Fitting a nanobody to the loops of a DUF126 domain-containing protein

A protein surface made of loops poses an awkward chemical problem. Its charged side chains and exposed backbone groups are comfortable in water, so a binder must make up for the hydrogen bonds it displaces while finding enough nonpolar surface to rest against. The site on this target, a DUF126 domain-containing protein from Actinomycetota, is just such a largely polar patch.

The target sequence is: MRGRCLHAGTAVGRVLVLSEPLSLWGGADAATGVITDERHPQCGELLGGRIVVMPGSRGSSSSASVLAEMLRAGVGPAGLVVPRADPILVIGALVAEELYGRGIPIVELADVSELRQNTSVRVTAVGEHAVIEEEA

The binder is a nanobody, which starts as: QVQLVESGGGLVQAGGSLRLSCAASGSVSSIRFAGWYRQAPGKQREVVATSRRDGSTDYADSVKGRFTISRDNDKNTVDLQMNNLKPEDTADYYCRALIRTRSGLILVYWGQGTQVTVSS

Co-folded model of the target and the binder:
């Protein structure tokens, strides 16, 4: 699968497809990486180490700080896949990279429906391009 | 630390009832999201019922009208009343809870499971 690089990096992880939008602000715990939004179908799932597919995104400036804090604490996603560019998520990854050396790849992929739940994938985001490949 | 312990499983005839109980013990400040899940032999674990702090609940279609989830926040328990049991309800039943610990962390815990067998 090919997409656009929004934040550079390489990661391997199991795909977590979010079935509904999630605001990291108020919906995830920065200290544990747990989805805490009790109305979300995946409440209690761990974001840590996953390639998280975010279905649609609304900017909340506070979500950038939550993402950066999860990455600092070692409990954040290994990578993010979004259907449209999300500058708040990119800022969060940038802050984590610049302050802690813990940035992650963020990829824009127009058709995320090809990513299957719990499949292990490698994400390579370099320059303006990204590739997502299944791992054995 | 925190542990979830299930009880109330066993052998029951079709049409019968069982009440499963899940007790959270240890460094528990509060139970947030909680639920009952089940896994039949050779199948994937599935959600049966969930309970939120605000008292709202959800059920799998296969158990609606027959199963009731309830919680007691003073006793830190989450119960599943199972009525009109069917052979296809035979499974290992697991409690899962999102718990705020006394140190302030929010973590998910699973119980070890309790077996329910429904005979025809």
């Amino acid at each position: 699968m090919r997409g656009r690089c929004l934040h550079a990096g390489t990661a391997v992880g199991r795909v977590l497809v979010l079935s509904e939008p999630l605001s990291l602000w108020g919906g995830a715990d920065a200290a544990t990486g747990v989805i805490t939004d009790e109305r979300h179908p995946q409440c209690g799932e761990l974001l840590g180490g996953r390639i998280v597919v975010m279905p649609g995104s609304r900017g909340s400036s506070s979500s950038a700080s939550v993402l950066a804090e999860m990455l600092r604490a070692g409990v954040g996603p290994a990578g993010l896949v979004v259907p449209r560019a999300d500058p708040i998520l990119v800022i969060g990854a940038l802050v984590a990279e610049e302050l802690y050396g813990r940035g992650i790849p963020i990829v824009e992929l127009a058709d995320v429906s090809e990513l299957r739940q719990n499949t292990s994938v490698r994400v390579t985001a370099v320059g303006e391009h990204a590739v997502i490949e299944e791992e054995a | 630390q925190v542990q979830l312990v299930e009880s109330g499983g066993g052998l029951v005839q079709a049409g019968g009832s069982l009440r499963l109980s899940c007790a959270a013990s240890g460094s528990v400040s509060s139970i947030r999201f909680a639920g009952w899940y089940r896994q039949a032999p050779g199948k994937q674990r599935e959600v049966v019922a969930t309970s939120r702090r605000d008292g709202s609940t959800d059920y799998a279609d296969s158990v609606k009208g027959r199963f009731t989830i309830s919680r007691d926040n003073d006793k830190n328990t989450v119960d599943l009343q199972m009525n009109n049991l069917k052979p296809e309800d035979t499974a290992d039943y697991y409690c899962r809870a999102l718990i705020r610990t006394r140190s302030g962390l929010i973590l998910v815990y699973w119980g070890q499971g309790t077996q329910v067998t429904v005979s025809s």

Each round alters the parent sequence, meaning the best design so far, in its binding loops CDR1, CDR2 or CDR3. Every structure and effect on binding described here is computed rather than measured.

What happens when p.Leu105Ser puts a small polar residue into CDR3? The swap is computed to be unfavorable. The binder's Leu105 rests against target Thr32, and with serine there is no reliable placement of the nanobody. Lost nonpolar contact may be the cost, at least in this parent sequence.

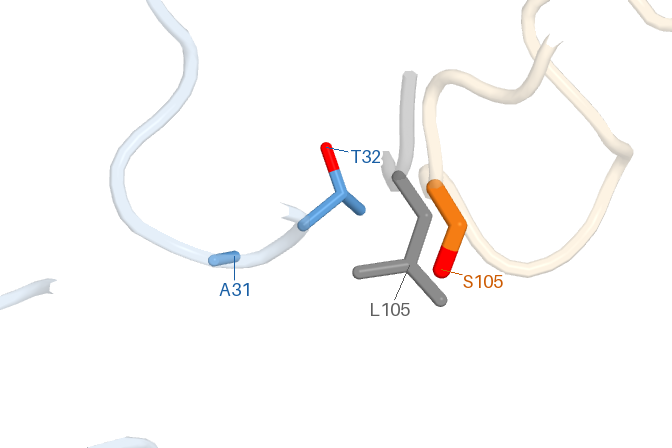
The swap p.Leu105Ser is shown with the old side chain gray, the new one orange, and target Ala31 and Thr32 blue. Only one of the repeated predictions is pictured each time, with dashes for its possible hydrogen bonds; the text counts only contacts that most of the models share.

How does an aromatic ring fare in CDR3, through p.Val108Phe? It is computed to be unfavorable. Val108 only grazes target Gly44, and the variant has no dependable binding pose. A rigid ring may be hard to fit there.

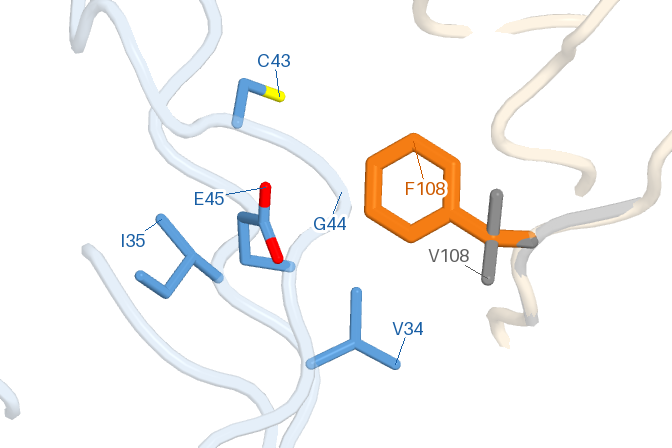
Overlaid on the parent's pose, p.Val108Phe appears with target Val34, Ile35, Cys43, Gly44 and Glu45.

What does a negative charge in CDR3 do, with p.Thr101Asp? The swap is computed to be roughly neutral and is not kept. Neither residue touches the target steadily. Elsewhere, binder Arg53 and Ile106 lose their packing against target Glu38 and Thr36, respectively, at no evident cost.

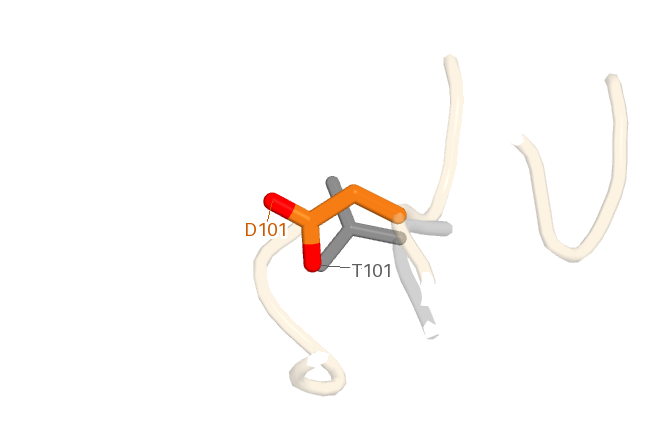
The swap p.Thr101Asp is shown with no target residue near enough to draw.

And p.Ile106Pro, in the same loop? This round is computed to be unfavorable. Ile106 lies against target Thr36 and makes a backbone hydrogen bond to target Thr32, whereas the variant cannot be placed with confidence. Proline restricts the backbone and lacks an amide hydrogen, either of which could upset that pairing.

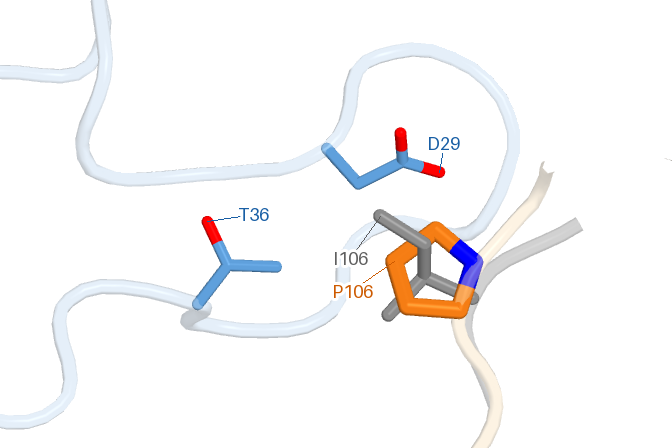
Laid onto the parent's pose, p.Ile106Pro is seen beside target Asp29 and Thr36.

What comes of p.Leu107Gln next door? Glutamine is computed to be unfavorable. Leu107 sits against target Thr32, and no convincing pose emerges after the swap. A polar amide is probably a poorer partner for threonine's methyl group.

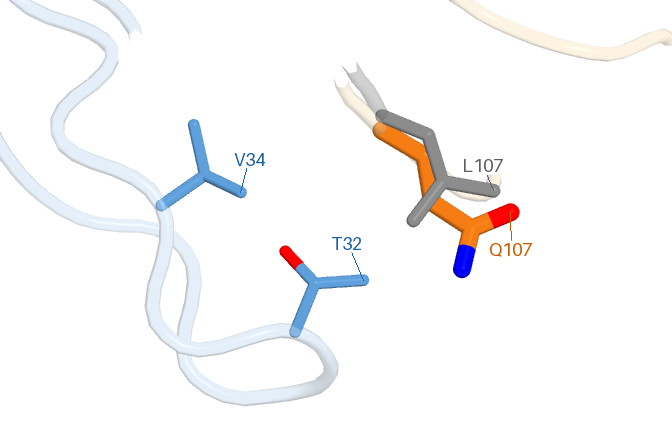
The swap p.Leu107Gln is shown with target Thr32 and Val34.

What if all three loops change together, with p.Phe33Tyr, p.Arg52Gln, p.Arg53Asn and p.Leu105Ile? The combination is computed to be unfavorable. In the parent sequence, Phe33, Arg52 and Arg53 all gather around target Glu38, Arg53 forming a salt bridge, while Leu105 meets target Thr32. The variant lacks a reliable pose, and no single swap can be blamed.

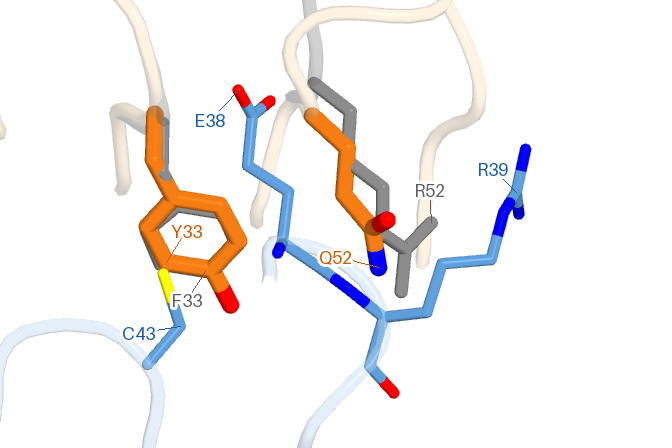
The swaps p.Arg52Gln and p.Phe33Tyr are overlaid on the parent's pose near target Glu38, Arg39 and Cys43.

How does p.Phe33Ala in CDR1 turn out? It is computed to be unfavorable, so the starting design remains the parent sequence. The ring of Phe33 presses against target Glu38 and Cys43. Alanine presumably cannot reach as far, and its variant finds no clear seat on the target.

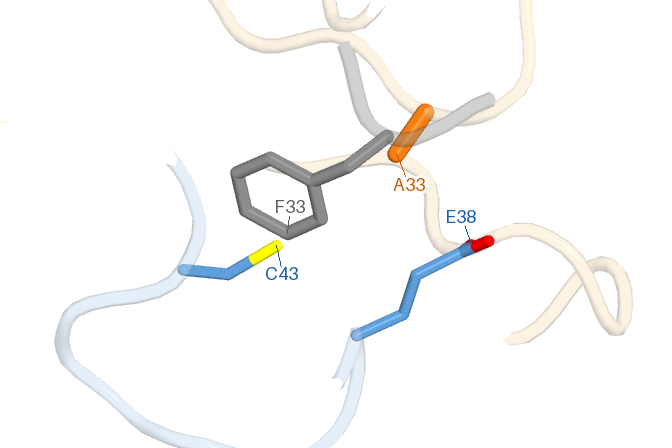
Placed on the parent's pose, p.Phe33Ala appears with target Glu38 and Cys43.

What follows when p.Arg53Gln removes a charge from CDR2? Predicted binding is about the same, and the parent sequence stands. Glutamine gives up arginine's salt bridge and packing with target Glu38 but retains the backbone hydrogen bond to it. An exposed salt bridge often gains little over contact with water, which may be the case here.

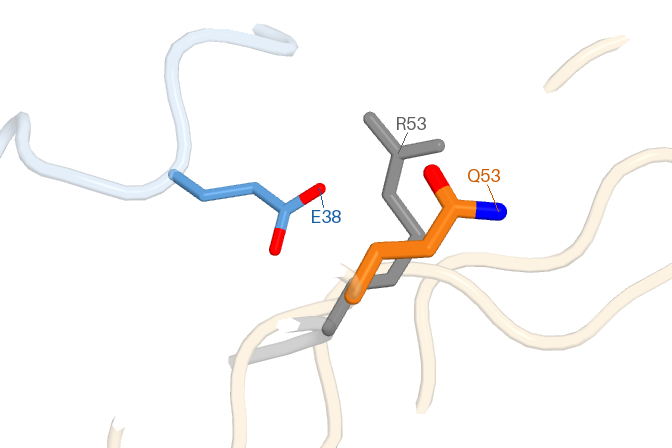
The swap p.Arg53Gln is shown beside target Glu38.

What about p.Val108Met in CDR3? This swap is computed to be favorable and enters the parent sequence. Where valine only brushes target Gly44, methionine settles against it. Glycine has no side chain to meet a partner halfway, so a long, flexible residue may reach it without the bulk of phenylalanine.

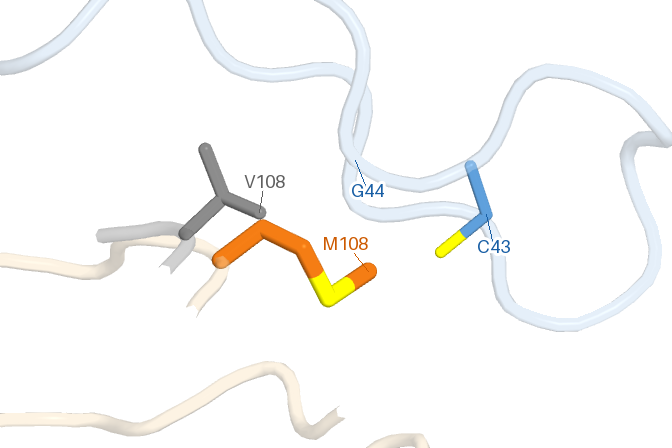
The swap p.Val108Met is shown with target Cys43 and Gly44.

How does trading a ring for a charge work out, with p.Phe33Arg in CDR1? The trade is computed to be favorable and is carried forward. Arg33 preserves the packing against target Glu38 and Cys43, adds a hydrogen bond from its own backbone to Glu38, and bonds to the target backbone at Glu38 and His40. Its hydrocarbon stem seems to stand in for the ring, while its tip suits exposed carbonyl oxygens.

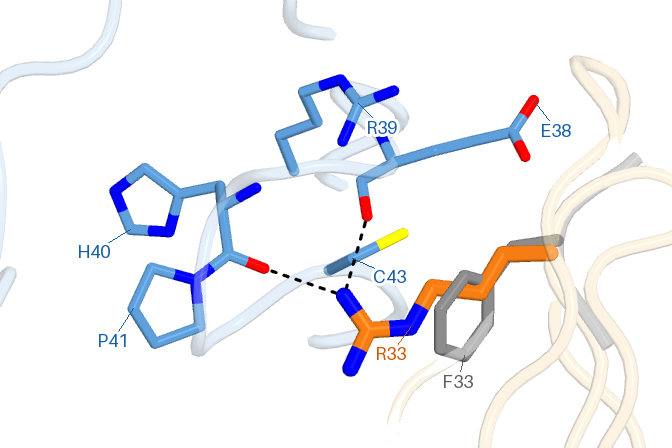
The swap p.Phe33Arg is shown among target Glu38, Arg39, His40, Pro41 and Cys43.

What does p.Leu98Phe do in CDR3? It is computed to be strongly unfavorable. Leu98 fits against target Thr36, and phenylalanine leaves no trustworthy pose. Since both residues are hydrophobic, size or shape is the likely difficulty.

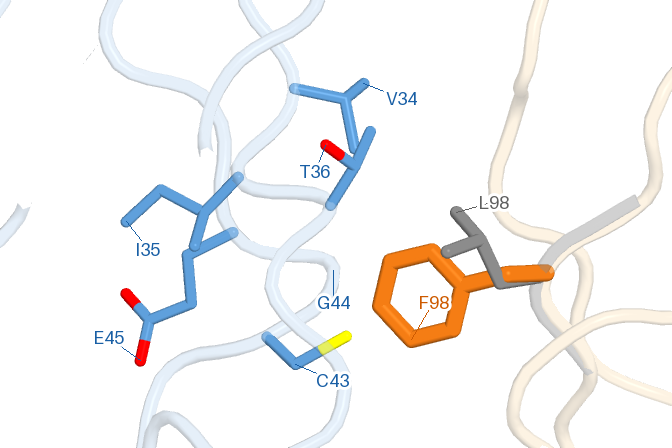
Overlaid on the parent's pose, p.Leu98Phe appears with target residues including Val34, Thr36 and Cys43.

What results from combining p.Arg32Phe and p.Arg33Tyr in CDR1 with p.Ile106Arg and p.Met108Leu in CDR3? Together they are computed to be strongly unfavorable. Binder Arg32 only skims target Thr36 and Glu38, but the other replaced residues hold target Thr32, Glu38 and Gly44, among others. The variant has no dependable pose, and the swaps' effects cannot be separated.

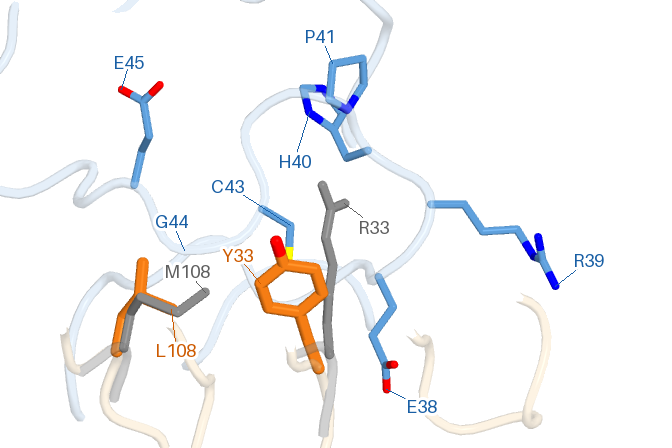
The swaps p.Arg33Tyr and p.Met108Leu are laid onto the parent's pose near target residues including Glu38, His40, Cys43 and Gly44.

And the set p.Arg32Gly, p.Arg52Tyr, p.Ile106Tyr and p.Met108Val? This round is also computed to be strongly unfavorable. It alters binder residues facing target Thr36, Glu38, Arg39 and Gly44, and yields no clear placement. Undoing the earlier methionine gain may contribute, but the contacts do not identify a cause.

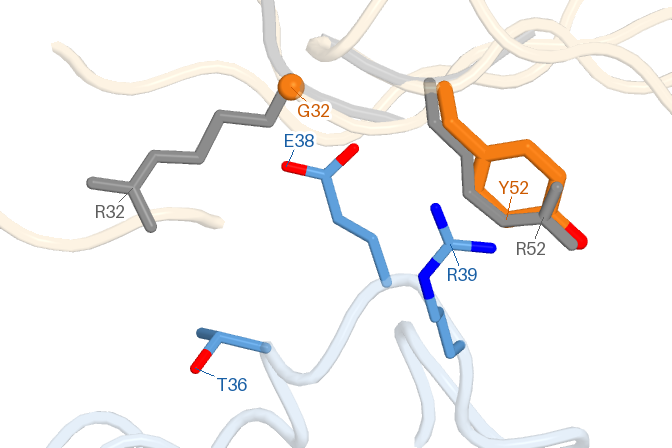
The swaps p.Arg52Tyr and p.Arg32Gly are overlaid on the parent's pose with target Thr36, Glu38 and Arg39.

How does p.Ile106Tyr behave alone? It is computed to be favorable and joins the parent sequence. Tyr106 keeps isoleucine's contacts with target Thr32 and Thr36, and adds packing and a backbone hydrogen bond with target Asp29, the probable source of the gain. Meanwhile the salt bridge to target Glu38 passes from binder Arg53, which also stops packing there, to Arg32, and binder Arg96 loses its hydrogen bond to target Cys43. A losing combination can thus conceal a useful swap.

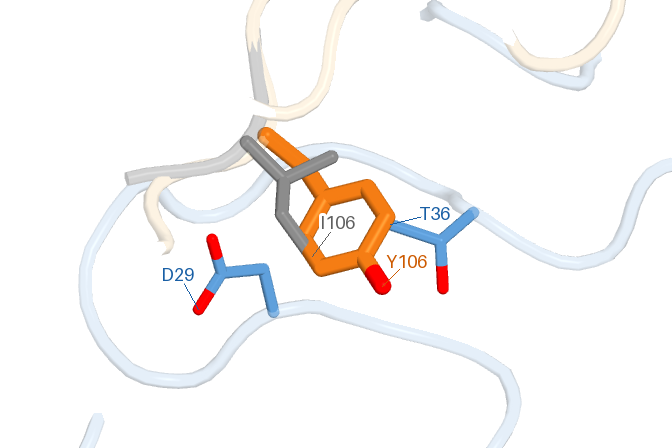
The swap p.Ile106Tyr is shown with target Asp29 and Thr36.

What if p.Tyr106Val puts a small branched residue there? Valine is computed to be unfavorable. The contacts with target Thr32 and Thr36 survive, but those with Asp29 disappear, and the salt bridge to target Glu38 returns from binder Arg32 to Arg53. This supports the idea that reaching Asp29 matters.

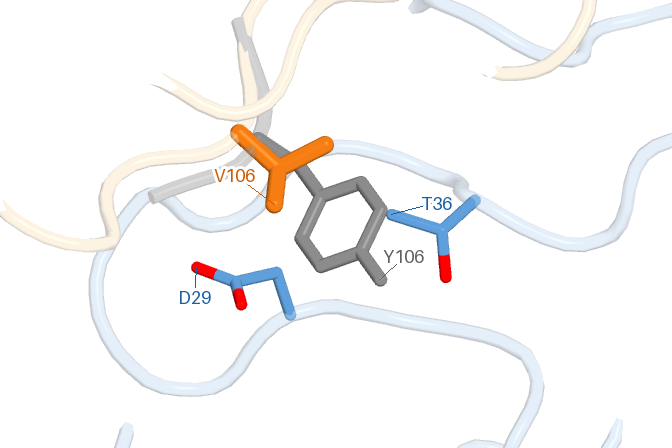
The swap p.Tyr106Val is shown beside target Asp29 and Thr36.

Where do p.Arg32Gly, p.Arg52Tyr, p.Arg53Gly and p.Leu105Ser lead together? The set is computed to be favorable, and all four are kept. Gly32 gives up the salt bridge to target Glu38, while Gly53 retains its backbone hydrogen bond to that residue. Tyr52 still lies against target Glu38 and Arg39, losing a hydrogen bond to the Glu38 backbone but no longer setting a positive charge beside Arg39. Ser105 touches the target only lightly, and binder Met108 gains contact with target Cys43. Relief of charge repulsion is plausible, though no swap can claim the credit, and the serine, unfavorable earlier on its own, may simply be carried by the others.

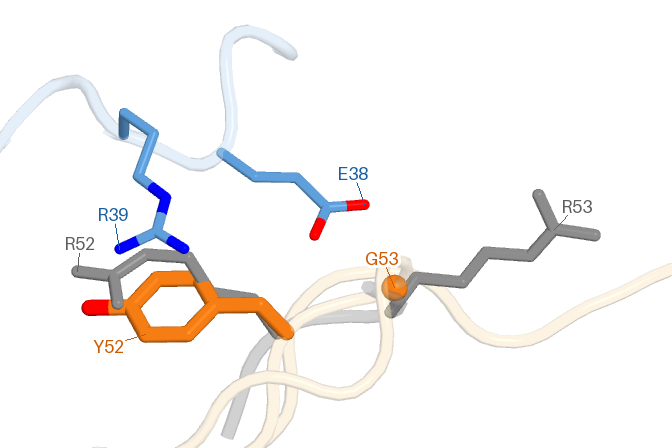
The swaps p.Arg52Tyr and p.Arg53Gly are shown with target Glu38 and Arg39.

What is the effect of p.Arg96Pro, at the base of CDR3? It is computed to be unfavorable. Arg96 by now only grazes target Cys43 and Gly44; proline makes no lasting contact, and binder Met108 loses its packing against Cys43. Proline may therefore act indirectly, by reshaping the loop.

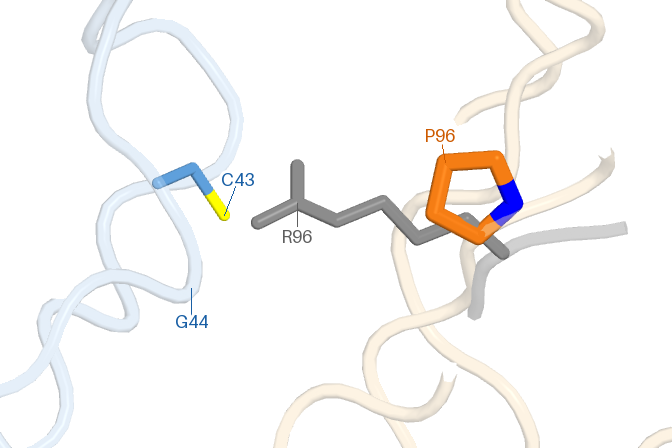
The swap p.Arg96Pro is shown near target Cys43 and Gly44.

How does p.Arg33Tyr fare by itself in CDR1? The swap is computed to be strongly unfavorable, so arginine stays. Arg33 bonds to the target backbone at Glu38 and His40, whereas tyrosine gives no reliable pose. A stiff ring with one hydroxyl probably cannot reproduce those bonds.

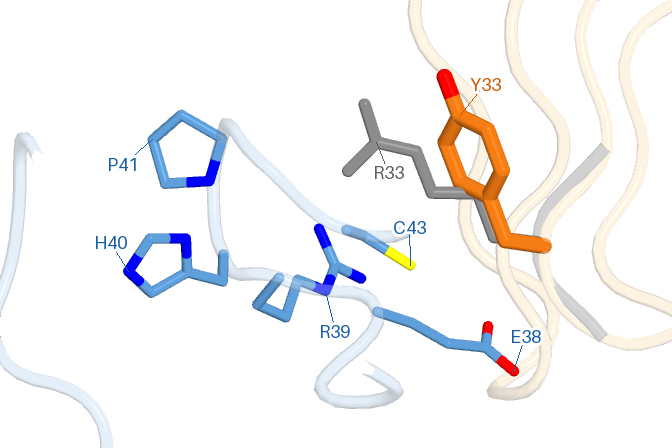
Laid onto the parent's pose, p.Arg33Tyr appears with target Glu38, Arg39, His40, Pro41 and Cys43.

The best design overall carries p.Arg32Gly, p.Phe33Arg, p.Arg52Tyr, p.Arg53Gly, p.Leu105Ser, p.Ile106Tyr and p.Val108Met. It is computed to be far more favorable than the start, and its interface is predicted with confidence.

Its sequence is: QVQLVESGGGLVQAGGSLRLSCAASGSVSSIGRAGWYRQAPGKQREVVATSYGDGSTDYADSVKGRFTISRDNDKNTVDLQMNNLKPEDTADYYCRALIRTRSGSYLMYWGQGTQVTVSS

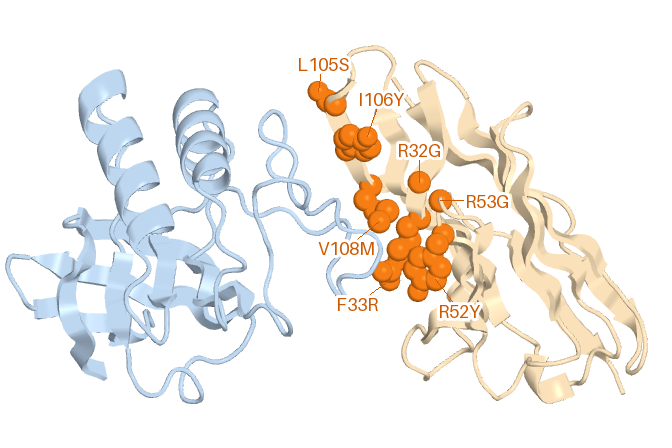
The whole final complex is shown with the target pale blue, the binder pale orange, and side chains that differ from the start as orange spheres.

What, then, does this target want from a binder? The predictions favor hydrogen bonds involving backbone, supported by close packing. At binder position 33 they favor arginine, which engages the target backbone at Glu38 and His40, and at 106 tyrosine, which spans target Asp29, Thr32 and Thr36. Around these they favor flexible methionine at 108 against target Cys43 and Gly44, and leucines at 98 and 107 against target Thr36 and Thr32.

In CDR2, the favored design meets target Arg39 with an uncharged ring at 52, a salt bridge from Asp54 and a hydrogen bond from Ser56, although none of these is tested alone. Position 53 appears to need only its backbone. The predictions argue against phenylalanine at 98 or 108, proline at 96 or 106, valine at 106, glutamine at 107, and alanine or tyrosine at 33.